Point mutations in a minibinder against a Pseudomonadota kinase

The target is a kinase from Pseudomonadota, or possibly one domain of it: MPTAHLIHGYIGAGKTTFARRLERKLPAIRFSHGEWMARLYGDDPPVDQFQEFHDRVSKLIETHWTRCVELGLDVVLDLGFWSRTQRSQTRATAVALGASARLYRLECPDDEAWRRVERLNLYLDGSLHIVRHTFDALKSRFEPLGDDEERIEVEL

The starting design is a 93-residue minibinder: PETALEYYREIKSSDLPEDVKEKIVRVAERQLKIFLHYAGGEGFSPVPKLSSSADDPLLAILEAFEENPEKFSVALGALKGALKEELEEARRQ

A model of the two together, with the target as the first chain:
Amino acid sequence: MPTAHLIHGYIGAGKTTFARRLERKLPAIRFSHGEWMARLYGDDPPVDQFQEFHDRVSKLIETHWTRCVELGLDVVLDLGFWSRTQRSQTRATAVALGASARLYRLECPDDEAWRRVERLNLYLDGSLHIVRHTFDALKSRFEPLGDDEERIEVEL
Amino acid sequence: PETALEYYREIKSSDLPEDVKEKIVRVAERQLKIFLHYAGGEGFSPVPKLSSSADDPLLAILEAFEENPEKFSVALGALKGALKEELEEARRQ
Repeated sequence: MPTAHLIHGYIGAGKTTFARRLERKLPAIRFSHGEWMARLYGDDPPVDQFQEFHDRVSKLIETHWTRCVELGLDVVLDLGFWSRTQRSQTRATAVALGASARLYRLECPDDEAWRRVERLNLYLDGSLHIVRHTFDALKSRFEPLGDDEERIEVEL
Repeated sequence: PETALEYYREIKSSDLPEDVKEKIVRVAERQLKIFLHYAGGEGFSPVPKLSSSADDPLLAILEAFEENPEKFSVALGALKGALKEELEEARRQ
């Protein structure tokens, strides 16, 4: 029975690092939304087309990760999972395909997460630059795990 | 200025060098793309359809957000903060 591995954490919590580590330890395929965006549309796509490109990449990733699970492969989903709705629907999709789902919580103090973002901003390949004000403002869009959401706590 | 749109218009009408204005605009566009990446697709449309005559996509987006500022308050707040910080930094030069 394959497993879908769902990676949850805020900006700079180390999601991509952990996702790559998990992929190397498992027979699994990793899907990173930011990586696919960068590969298909570059580092700085037009702002007025960004939502359309984002939605296209999301649909392509879903098509492929669900097919991997149907073929019996584990998948590592580096897709944000900020929204409770996204987490619940992805778990339900995995279960409907005969897979289990594992939710990983990456937690990092804000100052450490911000320092990681600053370091990533220095390396422009595939990354969007994030200023401190945006980092702070997006906290209001981050939905932490509820008490009813089974998770694995990840320490990096 | 009090709104992201007012800051944007102040930057565009300022006597700052054009390359400085262009850099501020690209920083703001990147912040909006970051917001869309992490928080977009939640059943609200944060980017309205633009007319083919739009020469300034960020201005058109800001104008559309300001038609319903409560719906877009987080994006507008993030853009305002970024534009204000970039304008203040440019003026300190």

All structures and outcomes described here are computed predictions rather than measurements.

1. The first mutant changes V to K at position 27, in binder helix 2, where the valine grazes target V131. With this mutation, the binder is expected to bind about as tightly as the starting design. K27 lies against target S127 and V131, but the added contact seems to be worth little. The starting design remains the parent sequence, the best design so far.

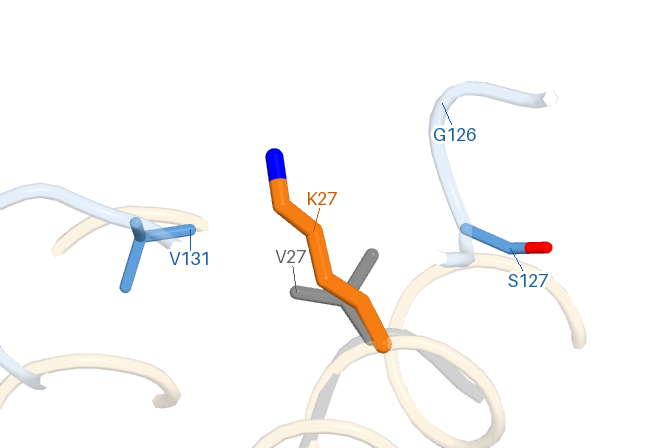
V to K at position 27 near target G126, S127 and V131, with the old side chain gray, the new one orange and target residues blue. Dashes in these pictures mark polar contacts in a single prediction; the text counts only contacts that most of the models share.

2. Binder A39, in helix 2, rests against target R141. Carrying A to S at position 39, the binder forms a predicted interaction that roughly matches that of the parent sequence, which is retained. S39 only brushes R141, while binder F35 gains contact with target T134 and A137, so the changes may offset each other.

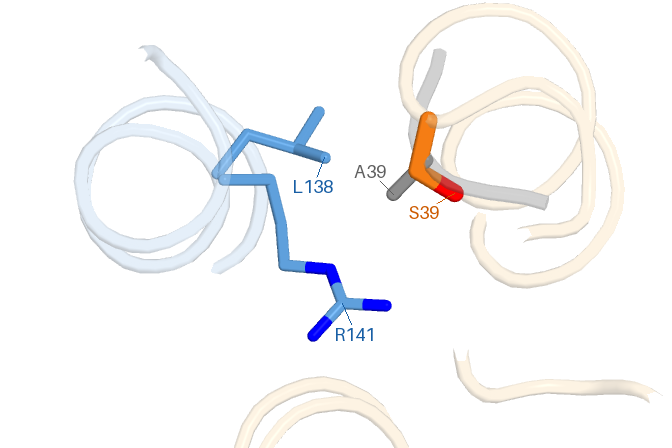
A to S at position 39, beside target L138 and R141.

3. This mutant combines Q to S at position 31 with F to H at position 44. Binder Q31, in helix 2, lies against target V131 and hydrogen bonds to its backbone and to T134; binder F44, in helix 3, skims target R141. The mutant is predicted to perform worse than the parent sequence and is dropped. S31 keeps the T134 bond but loses V131, while H44 hydrogen bonds to R141. Serine is probably too short to bridge V131 and T134, although neither mutation is tested alone.

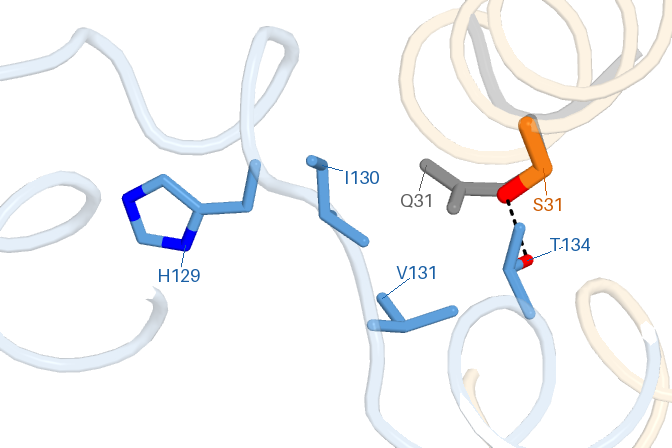
Q to S at position 31, with target H129, I130, V131 and T134.

4. Binder A78, in helix 5, makes glancing contact with target H133 and A137. With A to M at position 78, the binder is expected to bind more tightly, and this mutant becomes the parent sequence. M78 settles against target T134 and A137, and binder A39 gains a backbone hydrogen bond to target R141. The longer nonpolar side chain plausibly fills space that alanine leaves open beside this target helix.

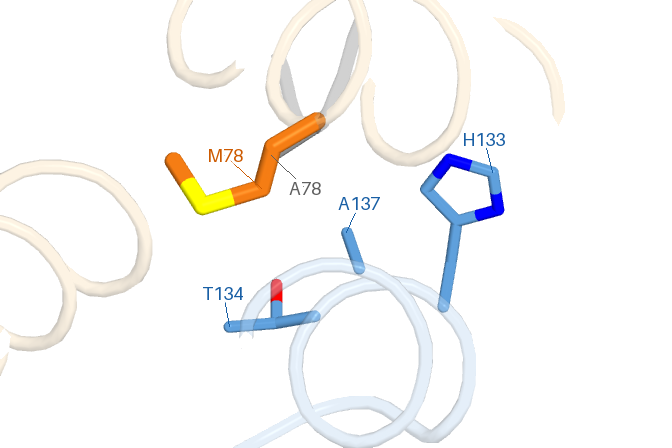
A to M at position 78, beside target H133, T134 and A137.

5. Binder S51, in helix 3, has no consistent contact with the target. Carrying S to A at position 51, the binder forms a modelled interaction about as strong as that of the parent sequence, which stands. A51 only grazes target D48, suggesting that the hydroxyl matters little here.

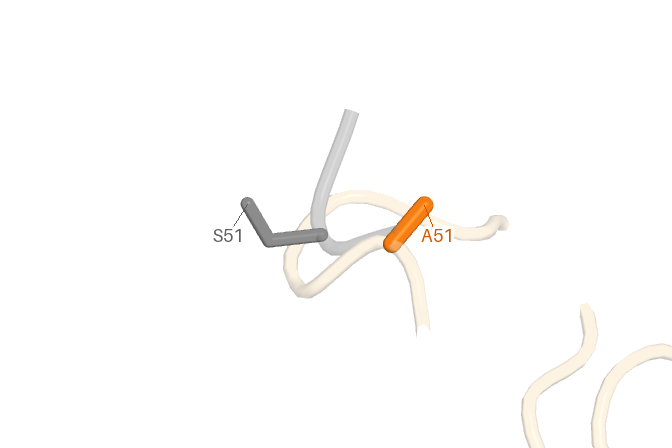
S to A at position 51, with no target residue near enough to be drawn.

6. The next mutation is K to G at position 33, in helix 2. The lysine forms a salt bridge with target D44, hydrogen bonds to the target's P45 backbone and lies across its V47 and F50. The mutant is predicted to perform worse than the parent sequence and is discarded. G33 retains only faint contact with V47 and F50, and binder H37 loses a backbone hydrogen bond to target H54. Removing both the charged tip and the hydrocarbon stem is the likely cause, and glycine may also loosen the helix.

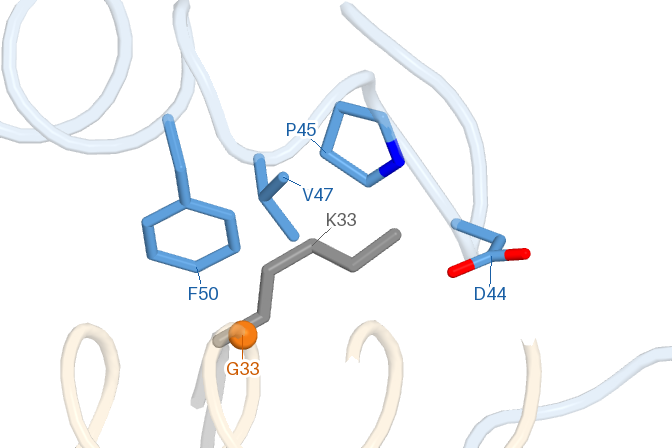
K to G at position 33, with target D44, P45, V47 and F50.

7. Binder S45, in helix 3, lightly touches target Q51. With S to D at position 45, the binder is expected to bind about as tightly, so the parent sequence is unchanged. D45 finds no lasting partner on the target, which probably explains why the added charge has little effect.

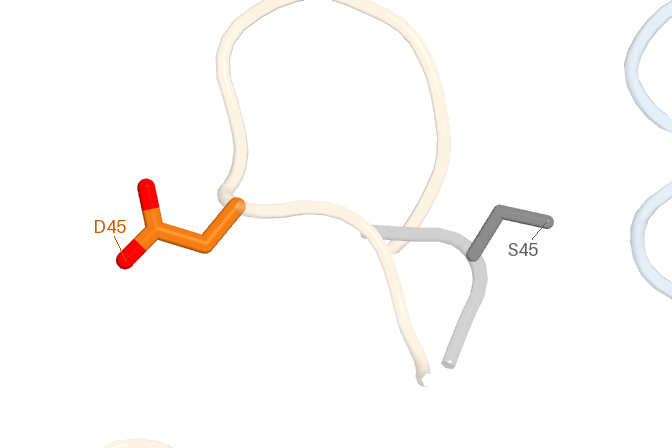
S to D at position 45, with the old binder laid onto the new pose and no target residue near enough to be drawn.

8. This mutant pairs R to K at position 30 with A to I at position 82. Binder R30, in helix 2, forms a salt bridge with target D44, bonds to the target's S127 backbone and contacts its L128; binder A82, in helix 5, skims target V131 and H133. The predicted interaction roughly matches that of the parent sequence, which is kept. K30 still contacts L128 but trades its polar partners for the backbone of target D43. I82 fits against V131 and H133, while binder G77 loses its backbone hydrogen bond to H133. These gains and losses may cancel.

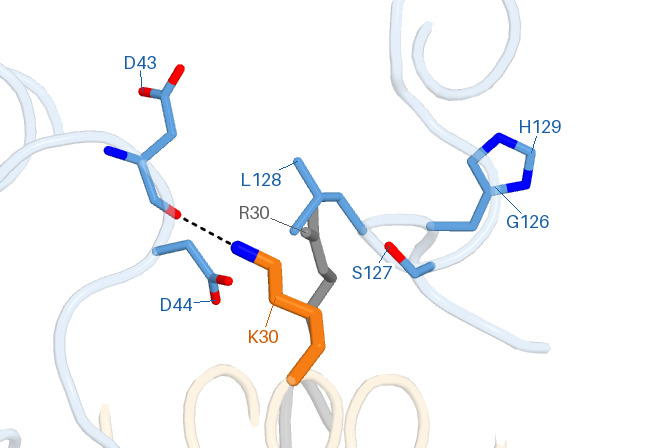
R to K at position 30, with target D43, D44 and G126 through H129.

9. Here P to S at position 48 accompanies S to A at position 51, both in helix 3, where neither original residue consistently reaches the target. The mutant is predicted to perform better and becomes the parent sequence. S48 brushes target V47, D48 and Q51, A51 grazes D48, and binder F44 now rests against target Q51. Since the mutation at position 51 alone is neutral on the same parent, the gain appears to require S48, perhaps because removing proline lets the helix sit more favorably.

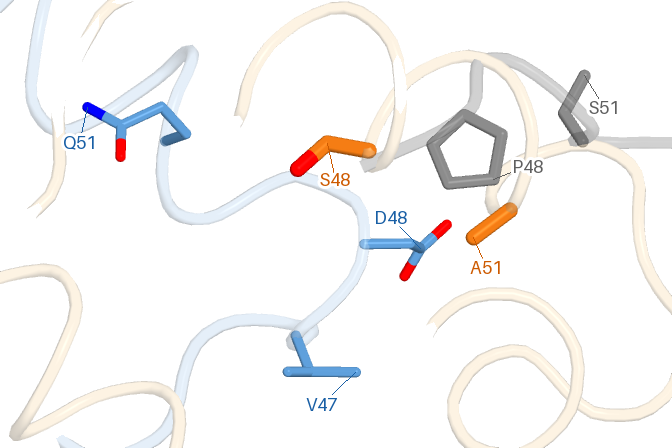
P to S at position 48 and S to A at position 51, near target V47, D48 and Q51.

10. Binder L32, in helix 2, lies against target V47, and binder E85, in helix 5, just reaches target H133. With L to K at position 32 and E to I at position 85, the binder is expected to bind far less tightly, and both mutations are dropped. K32 largely leaves V47, while I85 contacts H133. Binder L36 and S48 gain contacts, but binder H37 loses target F50 and H54, and binder F44 loses target Q51. A charge beside nonpolar V47 is the likelier problem, though the two effects are not separated.

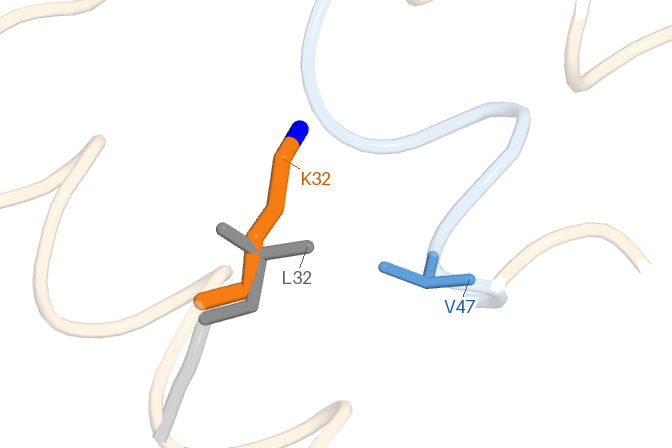
L to K at position 32, beside target V47.

11. Binder V74, in helix 5, leans on target R141. Carrying V to Y at position 74, the binder forms a computed interaction comparable to that of the parent sequence, which stays. Y74 keeps the R141 contact, suggesting room for a larger side chain. Binder S48 gains a hydrogen bond to the backbone of target D48, while binder H37 and G77 lose their backbone bonds to the target.

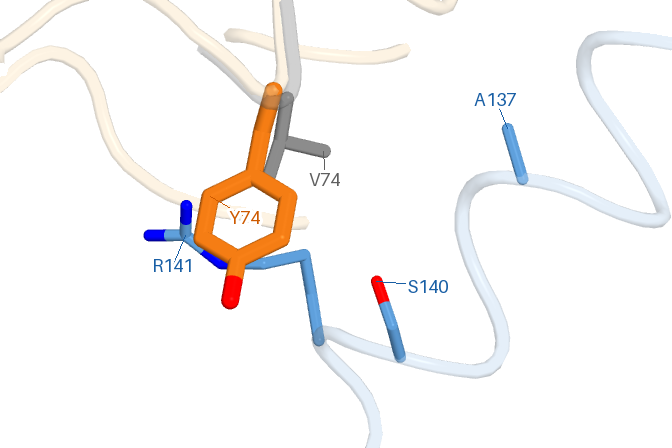
V to Y at position 74, with target A137, S140 and R141.

12. This mutant has I to V at position 34 and V to L at position 74, where the original residues contact target I130 and R141, respectively. It is predicted to perform on par with the parent sequence and is not carried forward. Both contacts persist, and V34 also meets target T134, so these conservative nonpolar exchanges seem to preserve the fit.

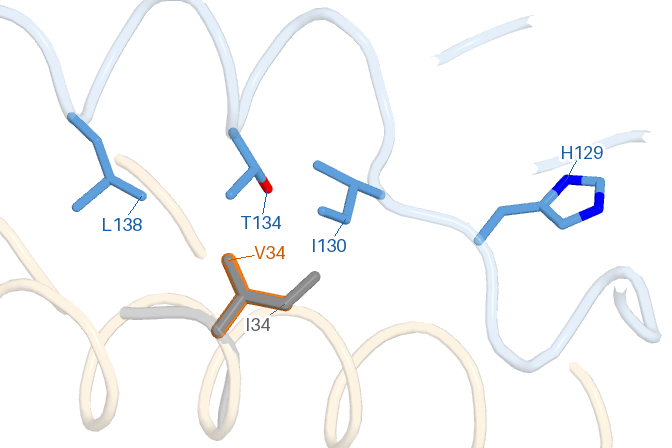
I to V at position 34, with target H129, I130, T134 and L138.

13. Binder E86, in helix 5, has marginal contact with target V131. With E to M at position 86, the expected binding is about the same, and the parent sequence stands. M86 makes no sustained target contact, although binder K23 now meets target G126. The position is probably too peripheral to matter much.

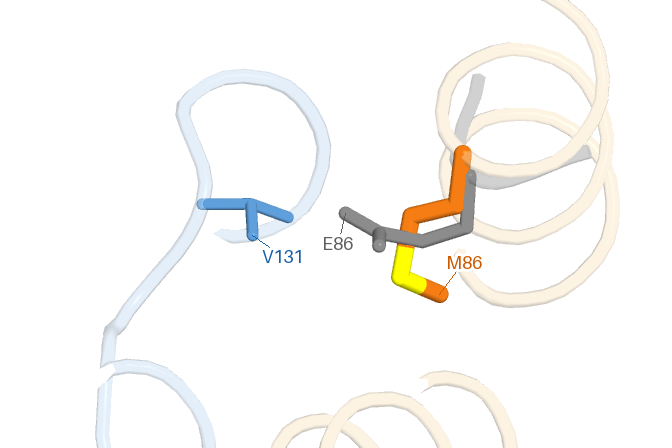
E to M at position 86, near target V131.

14. Binder F44, in helix 3, rests against target Q51. Carrying F to M at position 44, the binder forms a stronger predicted interaction, and this mutant becomes the parent sequence. M44 keeps the Q51 contact, while binder H37 loses its backbone hydrogen bond to target H54. The contacts do not explain the gain, though flexible methionine may fit better than a rigid ring.

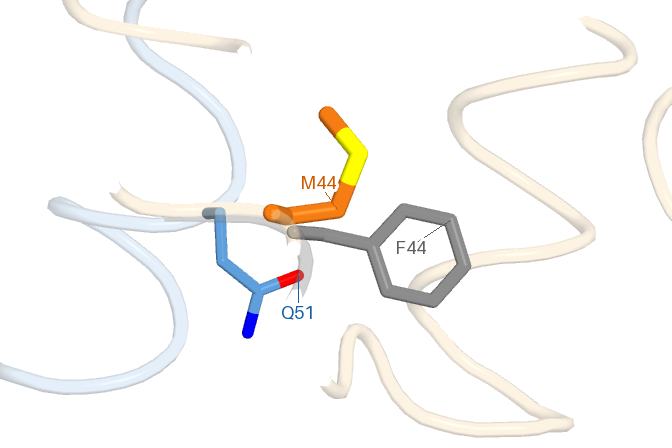
F to M at position 44, beside target Q51.

15. This mutant joins R to T at position 30 with P to Y at position 57. Binder R30 forms a salt bridge with target D44 and hydrogen bonds to the target's G126 and S127 backbone; binder P57, in helix 4, contacts target D48. The mutant is predicted to perform worse than the parent sequence and is set aside. T30 touches target L128 and H129 but loses those polar links. Y57 contacts target V47 and D48, binder I61 loses V47, and binder Y38 gains target L138. Since lysine appears tolerated at position 30, lost length or charge may be responsible, but Y57 could also contribute.

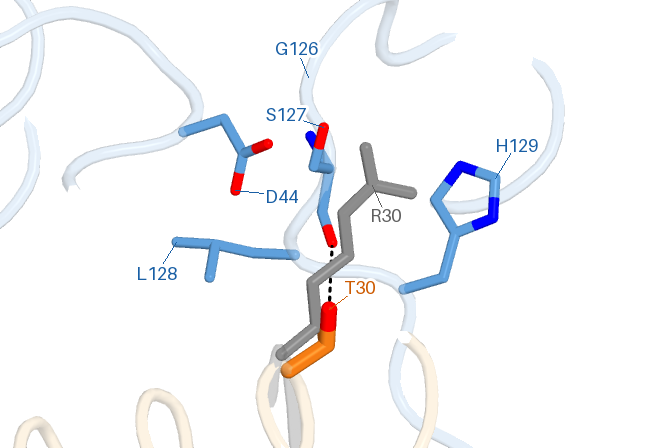
R to T at position 30, with target D44 and G126 through H129.

The best design overall is mutant 14, which is predicted to bind far better than the starting design. It carries F to M at position 44, P to S at position 48, S to A at position 51 and A to M at position 78.

Its sequence is: PETALEYYREIKSSDLPEDVKEKIVRVAERQLKIFLHYAGGEGMSPVSKLASSADDPLLAILEAFEENPEKFSVALGMLKGALKEELEEARRQ

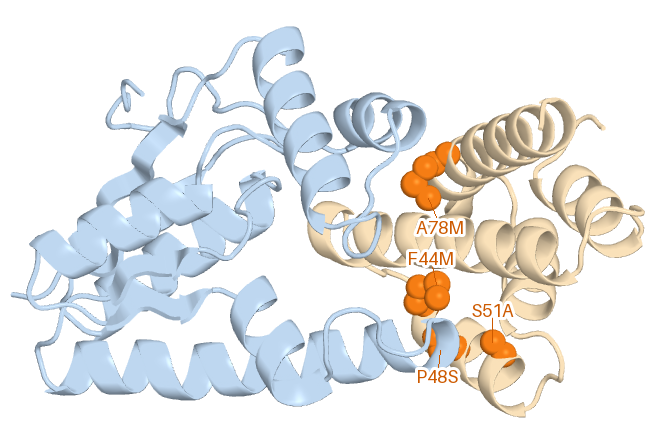
The whole final complex, with the target pale blue, the binder pale orange and side chains that differ from the start shown as orange spheres.

The predictions favor an interface built on binder helix 2. Its polar side chains need reach: K33 to target D44 and P45, probably Q31 to target V131 and T134, and probably a long, positive residue at position 30. Nonpolar or aromatic groups cover the surface nearby, with binder L32 against target V47, L36 and H37 against target F50, I34 against target I130, F35 against target L138 and R141, and Y38 against target I11 and W82.

Around this core, the predictions favor methionine at binder positions 44 and 78, and serine over proline at 48, here alongside A51. Position 74 accepts valine, leucine or tyrosine against target R141, while the mutations tried at 27, 39, 45 and 86 offer little. The predictions argue against glycine at 33 and, less certainly because these mutations come in pairs, against lysine at 32 or short side chains at 30 and 31.